The target is an ACT domain-containing protein from a Chloroflexota bacterium, and its sequence here may cover just one domain. The binding site lies across its β-strands and adjoining loops, where nonpolar side chains sit among polar and charged ones.

Target sequence: MLVTRHHDRPGVVGTVGTVLADAGVNISSLELSRLSAAGEAMMFVSVDQPVPAPALERLRADPAIVEASMVELPYRE

Starting minibinder, 70 residues: STVEEKALAFKNVVGQGGDVEFARYILENLRARVDFLLAERSEENEAEIEEGEELFDYRKDIFEDYAANN

In silico complex, binder last:
């Protein structure tokens, strides 16, 4: 799962989708949550393979993305 | 994402020495999920509410230590 903190702006979901598609990573689900203060949002992106380090670097380089981290999850029964 | 997924995200960020504000926002998101479920409490979401309360309480203590040391 990819988790991002980003400025609440149009196009950030599109940026994440483009970076992951270029890396050959499929998105299986995406949850967007607005934070109550500061005009920021979080994204919880379920992916079907690990996001490569170059793709994470592209995400972190985008000025709208404040933080991005990979989270390993157990599968659901 | 579920309360369990948010709790694992928090654990991952803290365990890797991640940014304190990032960890805090994940914890706040976990709390917000539980609060939403409480507002719409039903037989269908009762188990997630109970799990979420336990997960939040434990992670809140971890976060306070983490914020104090980072």
């Amino acid at each position: 799962m990819l988790v991002t903190r980003h400025h609440d702006r149009p196009g950030v979901v599109g940026t994440v989708g483009t970076v992951l598609a270029d890396a050959g990573v499929n998105i299986s689900s995406l949850e967007l949550s607005r934070l109550s203060a500061a005009g920021e949002a979080m994204m919880f992106v379920s992916v079907d393979q690990p996001v490569p380090a170059p793709a994470l670097e592209r995400l972190r380089a985008d000025p709208a993305i404040v933080e991005a981290s990979m989270v390993e999850l157990p599968y659901r029964e | 994402s579920t309360v369990e997924e948010k709790a694992l995200a928090f654990k991952n960020v803290v365990g890797q020495g991640g940014d304190v504000e990032f960890a805090r926002y994940i914890l706040e998101n976990l709390r917000a999920r539980v609060d939403f479920l409480l507002a719409e409490r039903s037989e269908e979401n009762e188990a997630e509410i109970e799990e979420g309360e336990e997960l939040f309480d434990y992670r809140k203590d971890i976060f306070e230590d983490y914020a104090a040391n980072n």

The binder meets the site with its N-terminus, its first two helices and the loop between them. All effects on binding are estimated from modeled structures and have not been tested by experiment. Each candidate is built on and compared with the current lead, initially the starting design.

## Candidate 1: S1T+Q16H

S1T+Q16H comes out far behind in the prediction. The binder's N-terminal S1 hydrogen-bonds to target E31 through both backbone and side chain, while Q16 in helix 1 grazes target S69. Both replacements add bulk, but the candidate cannot be placed reliably, and neither can be blamed alone.

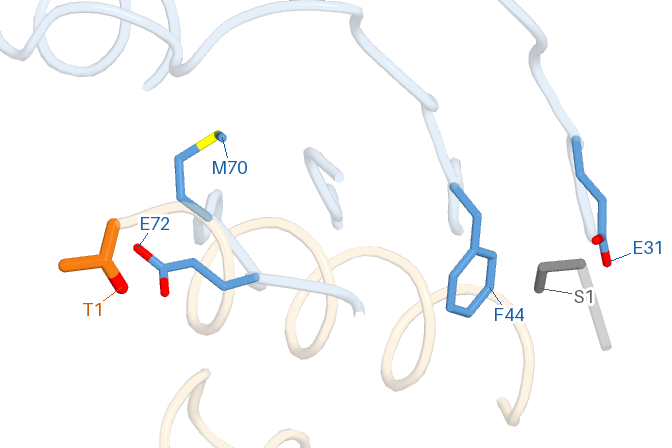
S1T overlaid on the earlier pose, with the old side chain gray, the new one orange, and target E31, F44, M70 and E72 blue. In every panel, a dashed line is a polar contact in that particular model; a bond that most other predictions lack is treated as absent in the text.

## Candidate 2: N12Y

N12Y scores below the current lead. Binder N12, in helix 1, rests against target V71. An aromatic ring may be too bulky here, though the model leaves its contacts uncertain.

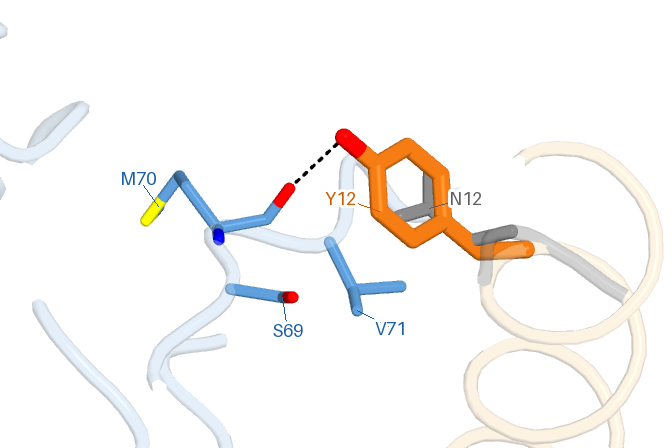
N12Y beside target S69, M70 and V71.

## Candidate 3: A9G+N29S

With A9G+N29S, the design falls far behind. Binder A9 in helix 1 touches target V71, and N29 in helix 2 hydrogen-bonds to target S33 while lying against target F44. No dependable pose emerges. Smaller residues could forfeit these contacts, and glycine may also loosen the helix.

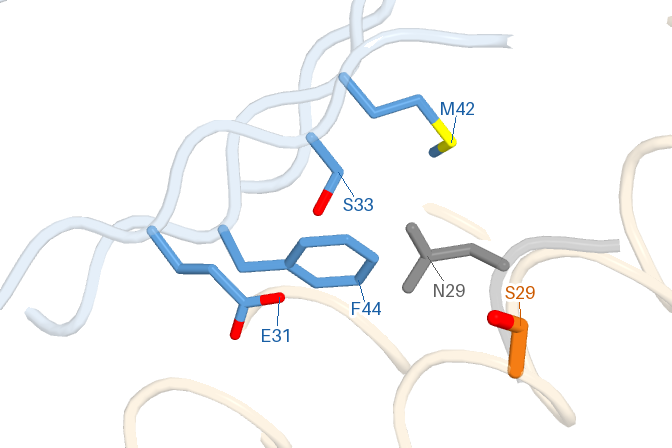
N29S overlaid on the earlier pose, near target E31, S33, M42 and F44.

## Candidate 4: K6Q+V13A

K6Q+V13A scores far below the current lead. In helix 1, K6 forms a salt bridge with target E31 and leans on target F44, whereas V13 only brushes target S69. Neutral glutamine cannot keep the salt bridge, a plausible cause, although the new pose is uncertain and V13A may contribute.

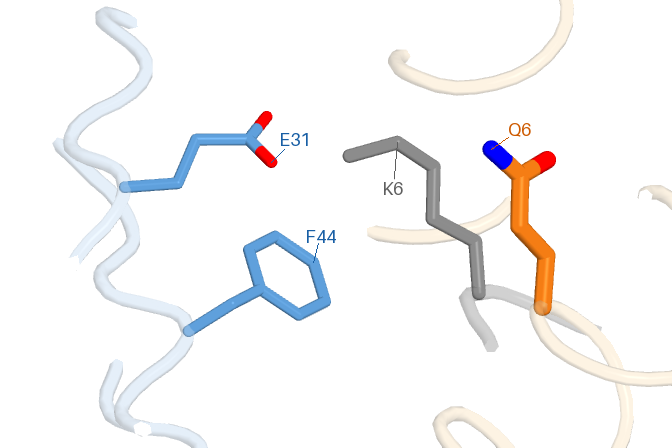
K6Q overlaid on the earlier pose, with target E31 and F44.

## Candidate 5: N29H

The prediction puts N29H far behind. The binder's asparagine meets target S33 and F44, but the histidine variant has no reliable placement. Histidine can also form hydrogen bonds, so the difficulty probably lies in the size or geometry of its ring.

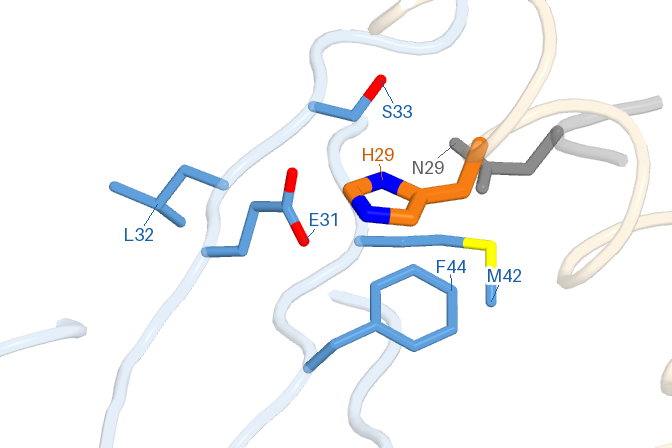
N29H among target E31, S33, M42 and F44.

## Candidate 6: E21D

E21D comes out far behind the current lead. Binder E21, in helix 2, makes only marginal contact with target R5, and aspartate keeps its charge on a shorter chain. The candidate's pose is unresolved, and so faint a contact does not explain so large a drop.

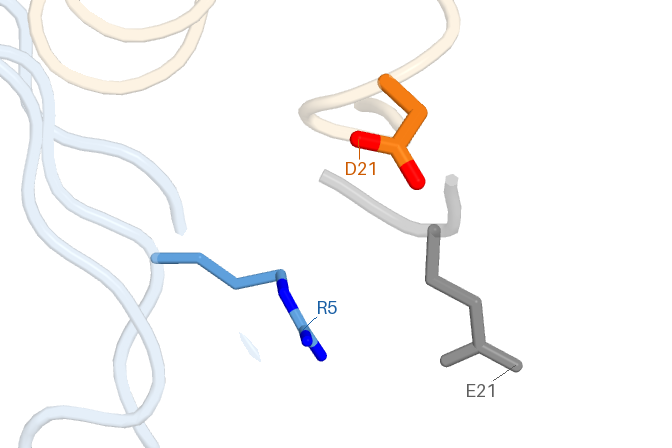
E21D overlaid on the earlier pose, beside target R5.

## Candidate 7: E5L

E5L scores far below the current lead. From helix 1, E5 just reaches target M1 and L73. Leucine might seem suited to these nonpolar neighbors, yet no trustworthy pose results. The contacts leave this outcome unexplained.

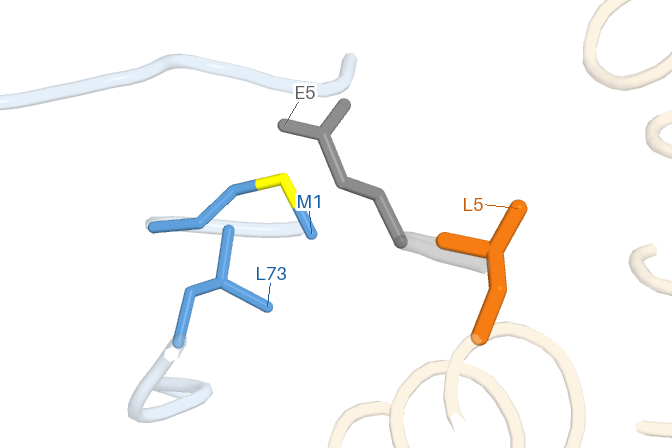
E5L overlaid on the earlier pose, with target M1 and L73.

## Candidate 8: Y25M

Y25M comes out ahead in the prediction and becomes the current lead. In helix 2, Y25 lies against target R5 and L35. Methionine keeps these neighbors and also reaches target M42, suggesting that a flexible nonpolar chain follows this surface better than a rigid ring.

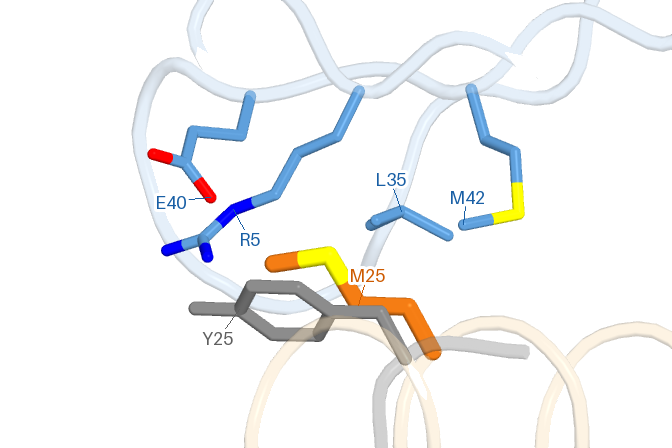
Y25M with target R5, L35, E40 and M42.

## Candidate 9: A9G+E21K

Added to the Y25M design, A9G+E21K falls far behind. Glycine removes the binder methyl group that touches target V71. Binder E21 now rests against target R5, so lysine could bring like charges together. Without a reliable pose or either substitution tested alone, both explanations stay open.

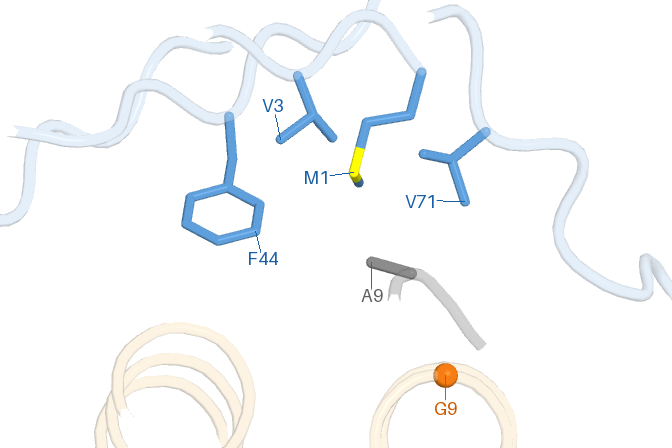
A9G near target M1, V3, F44 and V71.

## Candidate 10: E5P+D19K

E5P+D19K scores far below the current lead. Binder E5 now sits against target M1 and L73. In the binder's loop, D19 forms a salt bridge with target R5 but also lies near the negative target E67. Proline may distort helix 1, and lysine may repel target R5, though the new contacts are unknown.

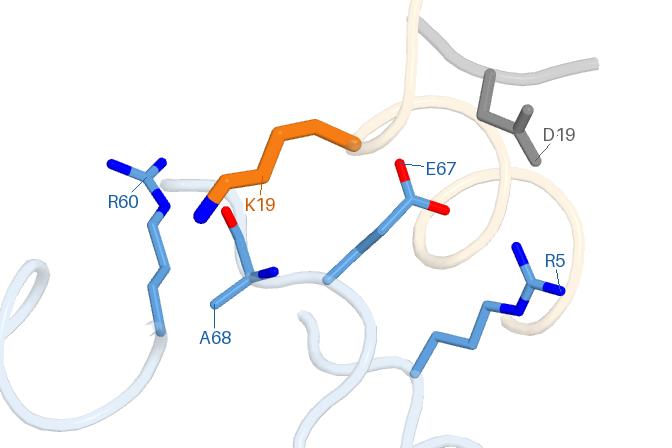
D19K overlaid on the earlier pose, with target R5, R60, E67 and A68.

## Candidate 11: S1F+F22V

S1F+F22V comes out behind. Binder F1 keeps the backbone hydrogen bond to target E31 and spreads over target M1, F44, V45 and S46, but lacks serine's side-chain bond. In helix 2, F22 covers target V3, R5, M42, E67 and S69, of which valine retains only R5 and E67.

Contacts also shift elsewhere, with binder N12 gaining a hydrogen bond to the backbone of target E72. The lost ring or hydroxyl may outweigh these gains, but their effects cannot be separated.

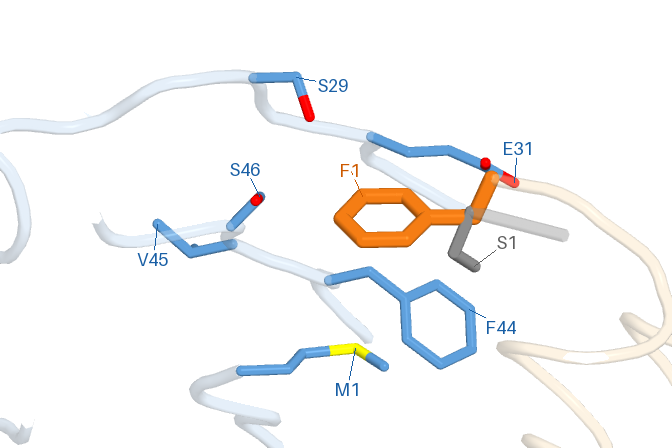
S1F among target M1, E31, F44, V45 and S46.

## Candidate 12: D19E

D19E lands far behind in the prediction. Aspartate in the binder's loop pairs with target R5 close to target E67, while the glutamate variant yields no dependable arrangement. Since the charge is unchanged, the extra length probably fits poorly between these oppositely charged neighbors.

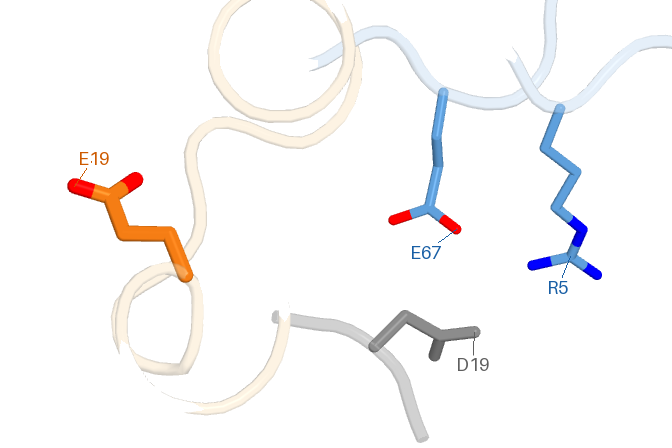
D19E overlaid on the earlier pose, with target R5 and E67.

## Candidate 13: K6M+F22Y

K6M+F22Y scores far below the current lead. Methionine cannot reproduce the salt bridge from binder K6 to target E31, and tyrosine adds a hydroxyl to a ring lying against target V3 and M42. Either could be costly, but the modeled complex is too uncertain to tell.

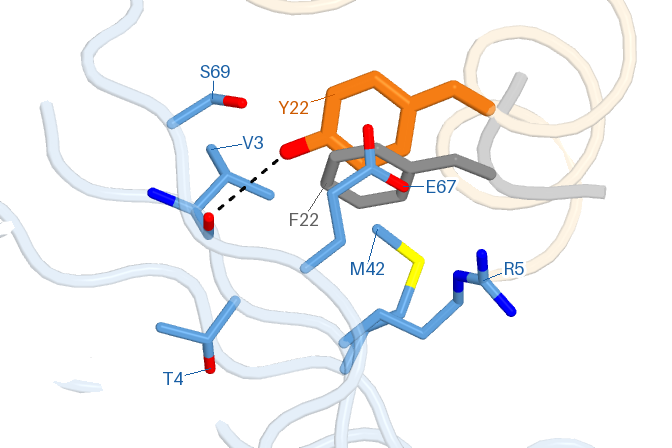
F22Y near target V3, R5, M42, E67 and S69.

## Candidate 14: D19S

D19S scores above the current lead and is carried forward with Y25M. Serine gives up the salt bridge but hydrogen-bonds to target R5 and E67, with a backbone hydrogen bond to E67 as well. The benefit plausibly comes from replacing repulsion near E67 with a small group that suits both neighbors.

Elsewhere, binder Q16 gains a hydrogen bond to target S69, while binder F22 loses contact with target M42 and S69.

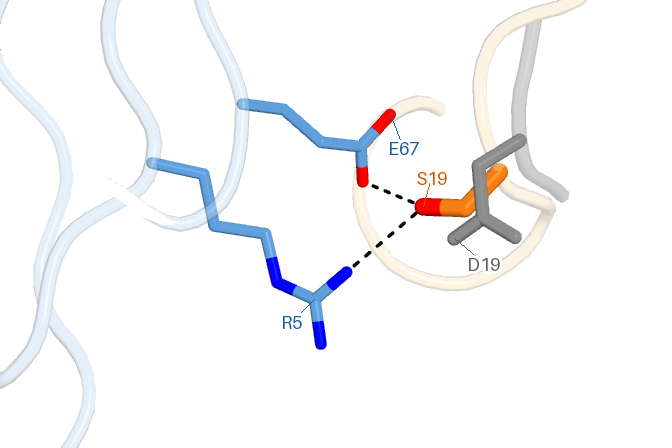
D19S beside target R5 and E67.

## Candidate 15: S19N

S19N comes out behind in the prediction. Asparagine merely rests against target E67, without serine's hydrogen bonds. Binder Q16 also loses its bond to target S69, although binder F22 regains target M42 and S69. Neutrality alone seems insufficient in this loop, where size and geometry probably matter too.

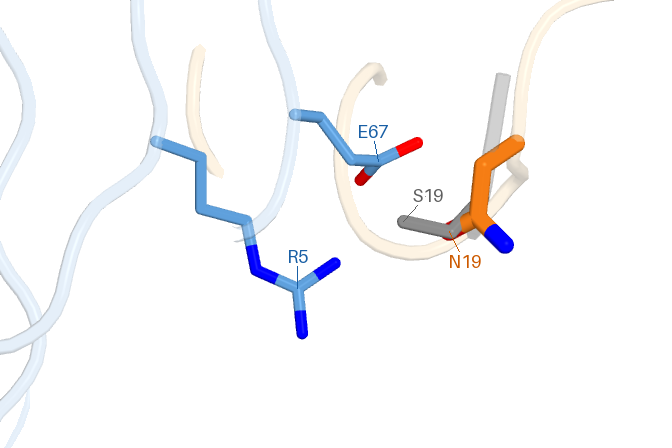
S19N beside target R5 and E67.

## Candidate 16: N12K+E28M

N12K+E28M scores above the current lead, and both substitutions are kept. Binder N12, which by now hydrogen-bonds to the backbone of target M70, gives way to a lysine lying along target M70 and V71. In helix 2, position 28 trades a hydrogen bond to target S36 for packing against target L35, and binder F22 recovers target M42. Added nonpolar contact may explain the gain, though neither substitution earns the credit alone.

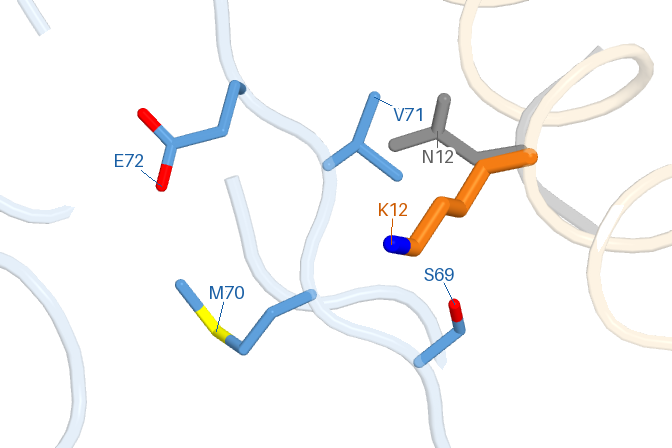
N12K with target S69, M70, V71 and E72.

## What the predictions favor

The best design overall carries N12K+D19S+Y25M+E28M. It comes out far ahead of the start, with a confidently predicted interface.

Final sequence: STVEEKALAFKKVVGQGGSVEFARMILMNLRARVDFLLAERSEENEAEIEEGEELFDYRKDIFEDYAANN

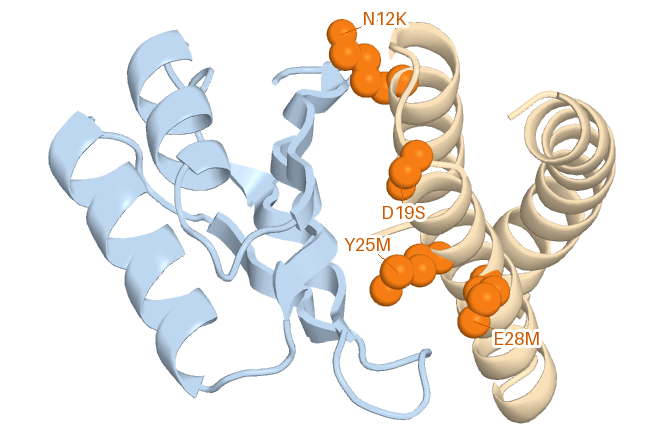
The whole final complex, with the target pale blue, the binder pale orange, and side chains that differ from the start as orange spheres.

The predictions favor a binder that lays nonpolar side chains from helix 2 across the site. Binder F22 covers target V3, R5 and M42, the flexible M25 and the aliphatic I26 join it on target M42, and binder M28 meets target L35. From helix 1, the long chain of K12 lies on target M70 and V71, although K12 and M28 are supported only as a pair.

Around this patch, the models favor closely fitted polar groups. Binder S1 and the positive K6 engage target E31, the amide of binder N29 bonds to target S33, and the small, neutral S19 of the binder links target R5 and E67. The binder's glutamates at positions 5 and 21 are best retained, even though their contacts look modest.

On the binder, the predictions argue against larger residues at 19, tyrosine at 12, histidine at 29, leucine at 5 and aspartate at 21. Paired substitutions add more tentative warnings against putting glycine or proline in helix 1, removing the charge at 6, or replacing S1 or F22.